# Side-chain swaps in a minibinder against 7-methyl-GTP pyrophosphatase

The surface that this binder covered on 7-methyl-GTP pyrophosphatase from Pseudomonas aeruginosa was made largely of loops, bordered by parts of helices and strands. It mixed serines and prolines with acidic and basic side chains, and the 63-residue starting design lay against it with two helices.

Target sequence: MPDLILASSSPYRRELLTRLRLPFESASPDIDESHRAGESAEELVRRLSASKAEALAGRYPQHLVIGSDQVAVLDGNILGKPHTPERAIQQLRDASGKSVTFLTGLALLNSASRRIQVACVPFTVHFRHLDESRIRRYVEAERPLDCAGSFKAEGLGVSLFRSTEGEDATSLVGLPLIRLVDMLLEEGVEIP

Starting binder sequence: SKMTDKEIKEFAMEQFHEFPRDMYLEEGFNKEEMKKDFKVFEKEAGKEDPRFEKVFKEYEKKL

Here is the predicted structure of the unmutated complex.
Amino acid sequence: MPDLILASSSPYRRELLTRLRLPFESASPDIDESHRAGESAEELVRRLSASKAEALAGRYPQHLVIGSDQVAVLDGNILGKPHTPERAIQQLRDASGKSVTFLTGLALLNSASRRIQVACVPFTVHFRHLDESRIRRYVEAERPLDCAGSFKAEGLGVSLFRSTEGEDATSLVGLPLIRLVDMLLEEGVEIP
Amino acid sequence: SKMTDKEIKEFAMEQFHEFPRDMYLEEGFNKEEMKKDFKVFEKEAGKEDPRFEKVFKEYEKKL
């Protein structure tokens, strides 16, 4: 089995990948993550996922390299990580009573063969109506400042949802494990 | 925090590269406004782990 590299420093993606019980190392790709004019949200996450994996191909020439990227889409607008409490509060105000679709790009690069597999995995969250005090209490309690859409799905964030919709809830957290297993099987990795 | 110093530095680097995209996706960004927002971000990250504030102060010089 080729060694696995996670092209991400995200603690959420690392934690998710441990569920597959395969040894791996993490390395942070250094790429330009800017949105390009006219690029759709799906095109963006597919491109950046592939670029992150490809950025490490030279350092890891006999490896399977996993790249991923995620944005949230609300009312046709791409939302990134809020980074500050005020922006997190605003993202949740905007999402209140609405549906937010998370698009998670996933790439698996075989650096030896140069084969790359790329996917975009959607997952939709249907928010409850959220009043101002609830939003502020949530942001203070969980501080979801490094999470697109300003909530942590595997934590208190479930209290904000009316329901969810999608094939793979791990994609919402940050790494679509079901699709990643498909890609690994295609590369001949046995899982389980 | 259970992160090593190496993990802190690598996560900080990724956050720094994502910051303009996350904050200013739809409009041309204003460098002065971004610098002000980054200072707020530094302090908030420092509340999670003081090593983040130190590392992000270094990155602030590159804005």

All structures and effects described here were computed, with each design judged at its predicted interface, and none was measured. Each trial was made on the best design up to that point, called the current lead, and compared with it. Swaps always refer to binder residues.

## Trial 1: F11W and E18Q

Swapping F11W and E18Q together in the first helix improved predicted binding. The binder's F11 had rested against the target's S9, S10 and P11, with a backbone hydrogen bond to S9. The larger W11 no longer made that bond, but it kept the packing, reached the target's K81 and D146, and hydrogen-bonded to D146. Unlike phenylalanine, tryptophan has a ring NH to offer such a partner.

The binder's E18 had formed a salt bridge with the target's K81 while sitting close to the like charges of E33 and D69. Neutral Q18 hydrogen-bonded to both E33 and K81, probably relieving that repulsion. Neither swap was tested alone, so the credit could not be divided. Both were carried forward.

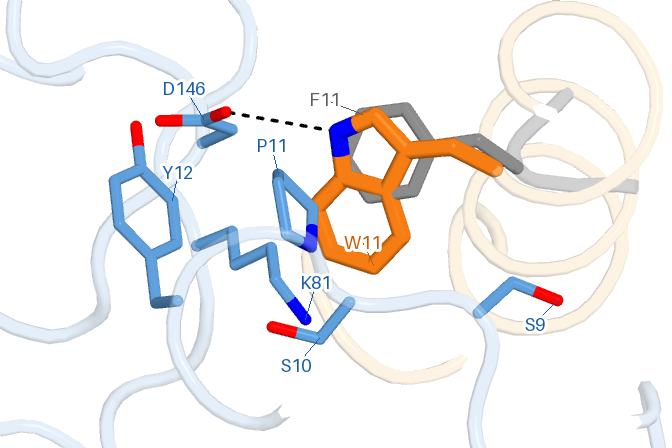
F11W beside target residues S9, S10, P11, Y12, K81 and D146, with the old side chain in gray, the new one in orange and the target's residues in blue. In every panel, a dashed line is a polar contact in that particular model; a bond that most other predictions lack is treated as absent in the text.

## Trial 2: K47T

With K47T, in the second helix, the design ranked far worse. The binder's K47 had lain against the target's R143, so removing a positive charge there might have seemed favorable. However, the variant could not be placed reliably on the target, leaving no trustworthy contacts to explain the result. Threonine is shorter and less suited to helices than lysine, which may have mattered. K47 stayed.

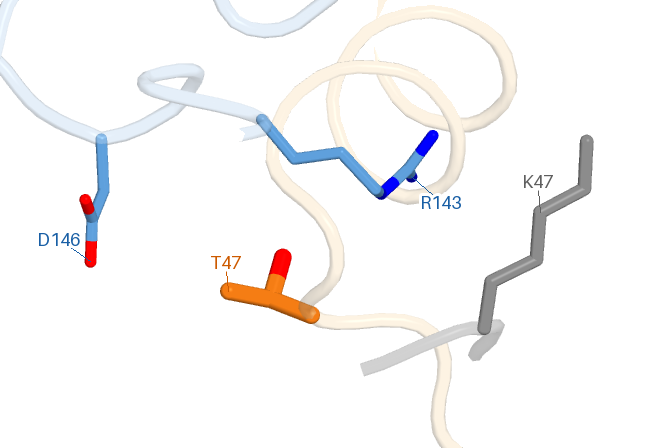
K47T near target residues R143 and D146, with the variant laid onto the earlier design's pose.

## Trial 3: Q15E

Q15E left predicted binding essentially unchanged. The binder's Q15, in the first helix, had only grazed the target's H83 and D146, whereas E15 lay against K81 and formed a salt bridge with it. Elsewhere, the binder's E14 gained hydrogen bonds to the target's S9 and S28, while W11 lost its packing against S10 and D146 and the binder's E10 lost a backbone bond to S9. Gains and losses may have cancelled, and the swap was not kept.

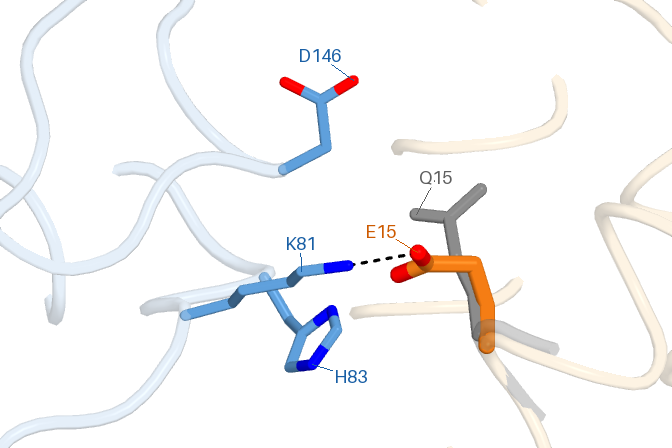
Q15E with target residues K81, H83 and D146.

## Trial 4: F41M

The predicted effect of F41M was positive. Both the old ring and the new methionine, in the second helix, leaned on the target's H83, and the only added contact was a distant one between the binder's E10 and the target's S28. A flexible side chain may have fitted the histidine more comfortably, but the contacts did not really explain the gain. M41 became part of the current lead.

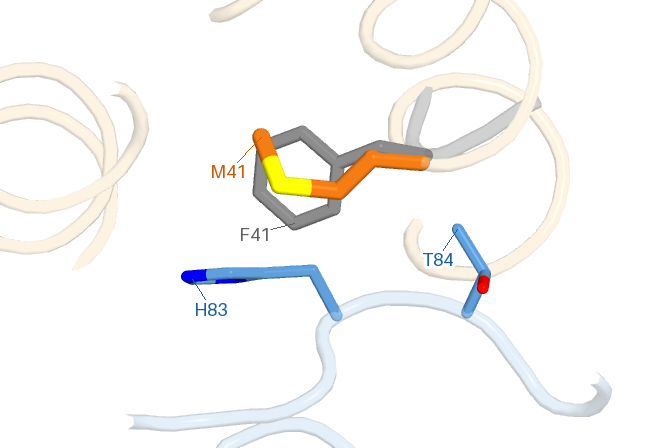
F41M with target residues H83 and T84.

## Trial 5: Q15L

Q15L was expected to help. In the current lead, the binder's Q15 only brushed the target's K81, H83 and D146, while L15 settled against K81 and D146. Although both partners are charged, their side chains include carbon stretches that a leucine can cover. Since glutamate's salt bridge had brought no net gain, nonpolar packing appeared to suit this spot better than charge pairing. L15 was carried forward.

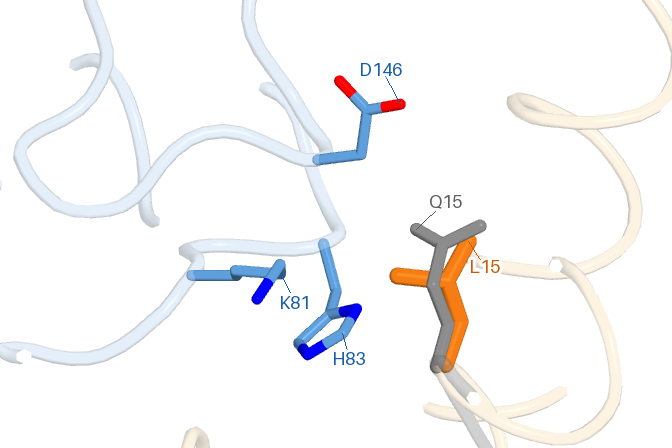
Q15L with target residues K81, H83 and D146.

## Trial 6: F19N and M23E

Combining F19N with M23E sharply reduced predicted binding. In the first helix, the binder's F19 had pressed against the target's H83, and M23 against H83 and R87. N19 hardly reached the histidine, and E23 found no lasting partner. The binder's W11 also lost touch with the target's K81, and D22 lost its backbone bond to R87, although the binder's D37 gained a salt bridge to that arginine. Stripping nonpolar cover from H83 was a likely cause, but the two swaps could not be separated. Neither was kept.

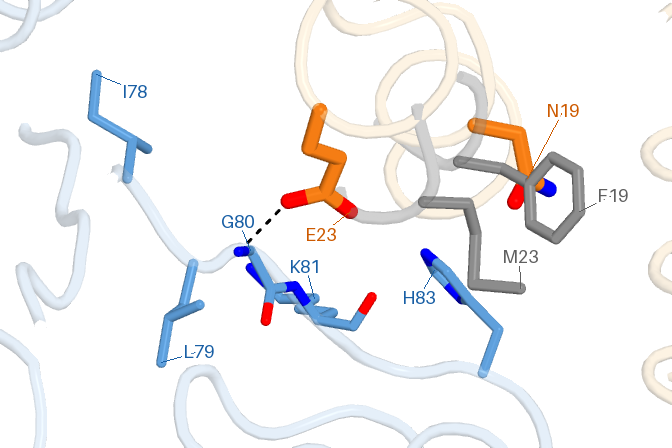
F19N and M23E near target residues I78, L79, G80, K81 and H83, with the old binder laid onto the new pose.

## Trial 7: L25I

After L25I, the design ranked about the same. The binder's L25, in the first helix, had touched the target's I78, and I25 kept that contact while adding H35. The site seemed to accept either branched nonpolar side chain, and the current lead retained leucine.

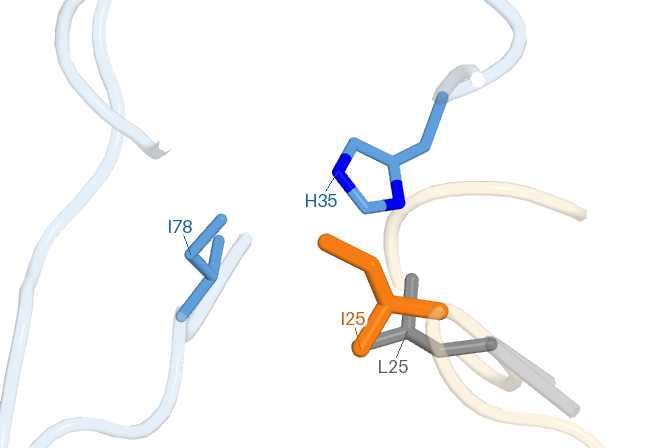
L25I with target residues H35 and I78.

## Trial 8: F19P

F19P had a strongly negative predicted effect. Where the binder's phenylalanine had covered the target's H83, proline made only marginal contact. As in trial 6, the binder's D22 lost its backbone bond to the target's R87 and D37 gained a salt bridge there. Proline also tends to distort helices, but the poor showing of both variants lacking a ring able to reach H83 suggested that this packing mattered. F19 stayed.

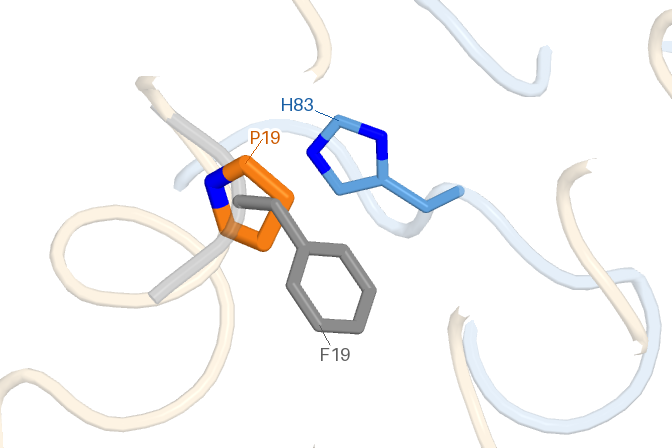
F19P with target residue H83.

## Trial 9: D22N

D22N was expected to hurt badly. The binder's D22, in the first helix, had nestled against the target's G80, K81 and H83, hydrogen-bonding to the K81 backbone and to H83, while its own backbone bonded to R87. N22 kept the H83 bond and its contact with G80 and K81, but lost the other bonds and the packing against H83. Asparagine is nearly the same shape, so this loop probably favored aspartate's negative charge and its ability to accept hydrogen bonds at both oxygens. The swap was dropped.

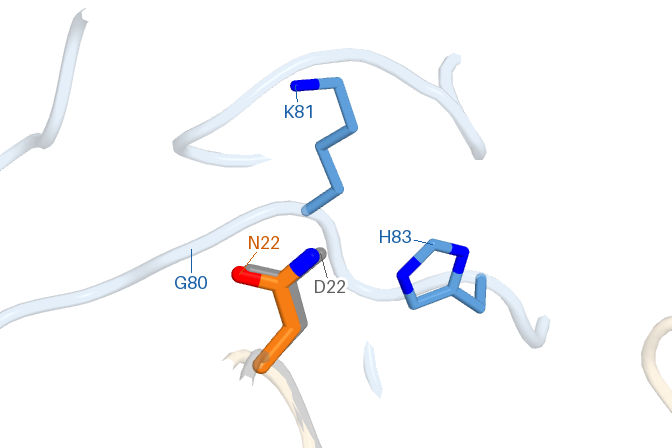
D22N with target residues G80, K81 and H83.

## Trial 10: D22A

Predicted binding was reduced by D22A. Alanine held none of the aspartate's contacts with the target's G80, K81, H83 and R87, and the binder's neighboring R21 lost its salt bridges to the target's E33 and D69. New hydrogen bonds from the binder's E10 and E14 to the target's S9 did not make up for this. The result again pointed to a need for the carboxylate, though the contacts left unclear why alanine cost less than asparagine. D22 remained.

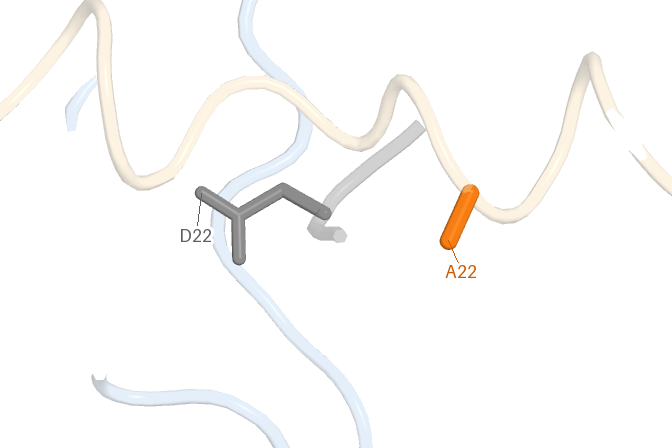
D22A with the old binder laid onto the new pose, and no target residue close enough to be drawn.

## Trial 11: M3Y

The predicted effect of M3Y was neutral. In a loop near the binder's N-terminus, methionine and tyrosine each rested on the target's P11, so the ring gained no new partner. Farther away, the binder's D22 lost its backbone bond to the target's R87 at no evident cost. The current lead kept M3.

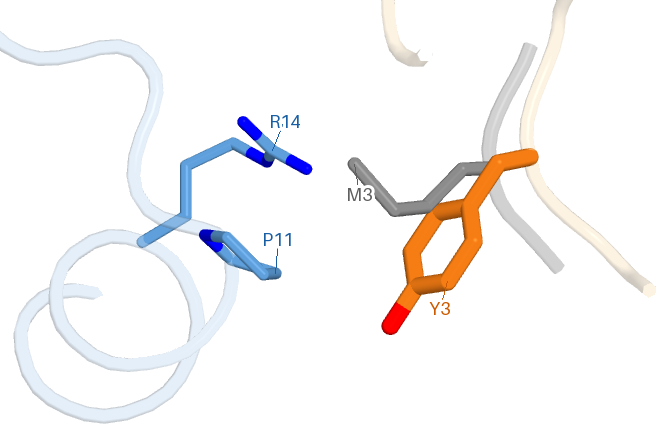
M3Y with target residues P11 and R14.

## Trial 12: L15G

L15G made the design rank worse. The binder's L15 had covered the target's K81 and D146, whereas glycine only skimmed H83. The binder's W11 also lost contact with K81, although it picked up the target's Y12, and the binder's E10 and E14 gained bonds to S9. Together with the glutamine and glutamate results, this suggested that position 15 benefited from nonpolar bulk. Glycine may also have loosened the helix. L15 was retained.

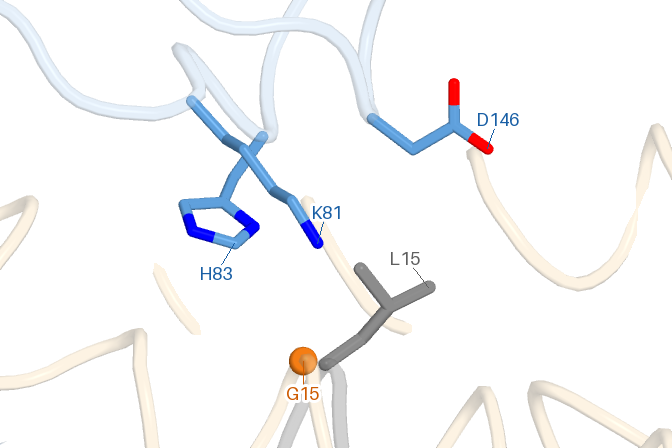
L15G with target residues K81, H83 and D146.

## Trial 13: M23F and E27Y

The pair M23F and E27Y, both in the first helix, was expected to help. The binder's M23 had lain against the target's H83 and R87, while F23 only just reached R87. The binder's E27 had lacked a consistent partner, but Y27 lay against R87 and hydrogen-bonded to it, as suits a ring bearing a hydroxyl beside an arginine.

The binder's R21, L25 and E26 also gained contact with the target's S34, H35 and L79, respectively, while its E44 lost contact with L145. Tyrosine made the more visible new interactions, but no variant isolated its effect. Both swaps entered the current lead.

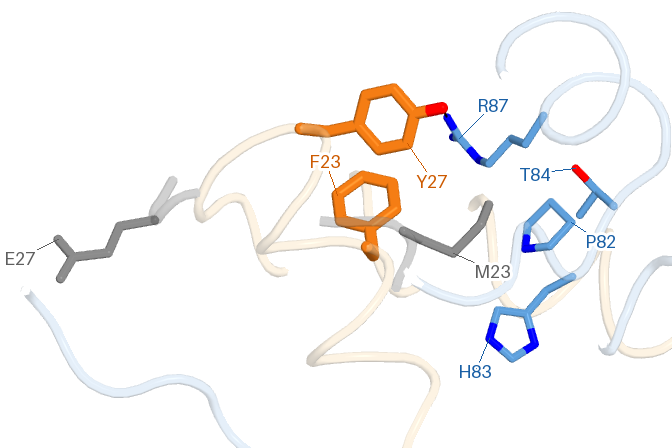
M23F and E27Y with target residues P82, H83, T84 and R87.

## Trial 14: E10Q and F19Y

Predicted binding stayed about level with E10Q and F19Y. At binder position 10, in the first helix, glutamate and glutamine alike lay at the fringe of the target's S9 and S28. Y19 covered the target's H83 as F19 had, consistent with an aromatic ring being the useful feature, though the binder's D22 lost its bond to the K81 backbone. Neither swap was adopted.

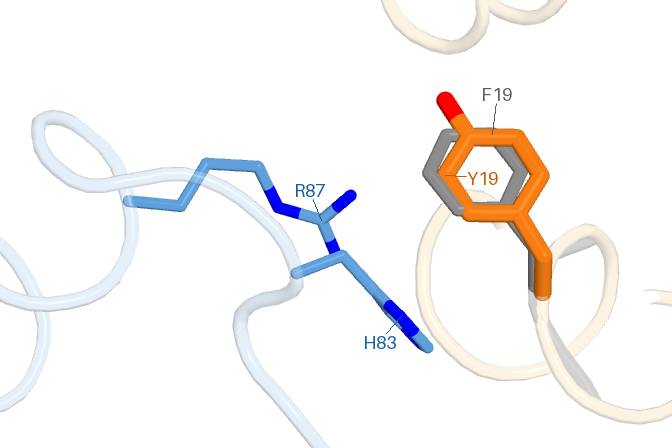
F19Y with target residues H83 and R87.

## Trial 15: E10D

E10D made no appreciable difference to the ranking. Like the glutamate before it, the binder's D10 made only glancing contact with the target's S9 and S28, which probably explained why shortening it mattered little. E10 stayed.

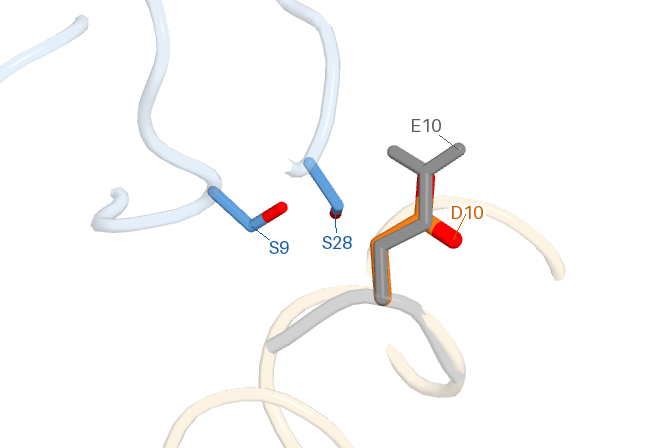
E10D with target residues S9 and S28.

## The final design

The best design was the one from trial 13, carrying F11W, Q15L, E18Q, M23F, E27Y and F41M. It ranked far better than the start, and its interface was predicted with confidence.

Final binder sequence: SKMTDKEIKEWAMELFHQFPRDFYLEYGFNKEEMKKDFKVMEKEAGKEDPRFEKVFKEYEKKL

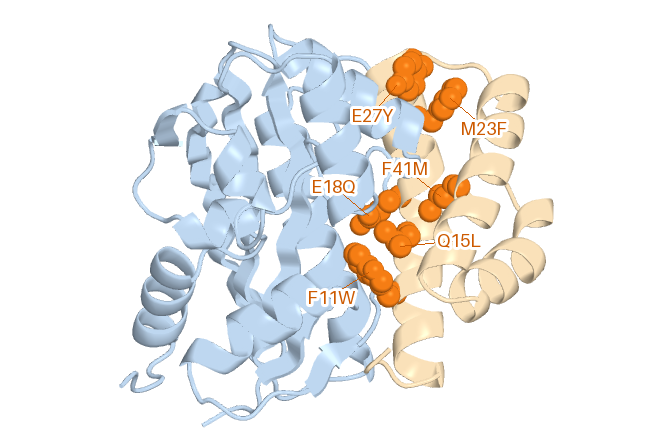
The whole final complex, with the target in pale blue, the binder in pale orange and the side chains that differ from the start as orange spheres.

## What the predictions favored against this target

The target's loop from G80 to H83 appeared central. The predictions favored a binder with aspartate at 22 to hydrogen-bond to it, an aromatic ring at 19 and methionine at 41 against H83, and leucine at 15 over K81 and D146. Tryptophan at 11 with neutral glutamine at 18 was favored as a pair, as was phenylalanine at 23 with tyrosine at 27 beside the target's R87.

Further salt bridges, never tested by direct swaps, joined the binder's R21 to the target's E33 and D69, its D37 to R87, and its E44 and E48 to R143. Binder positions 3, 10 and 25 tolerated the substitutions tried. The predictions argued against asparagine or alanine at 22, proline at 19, the polar pair N19 and E23, glycine at 15 and, for less clear reasons, threonine at 47.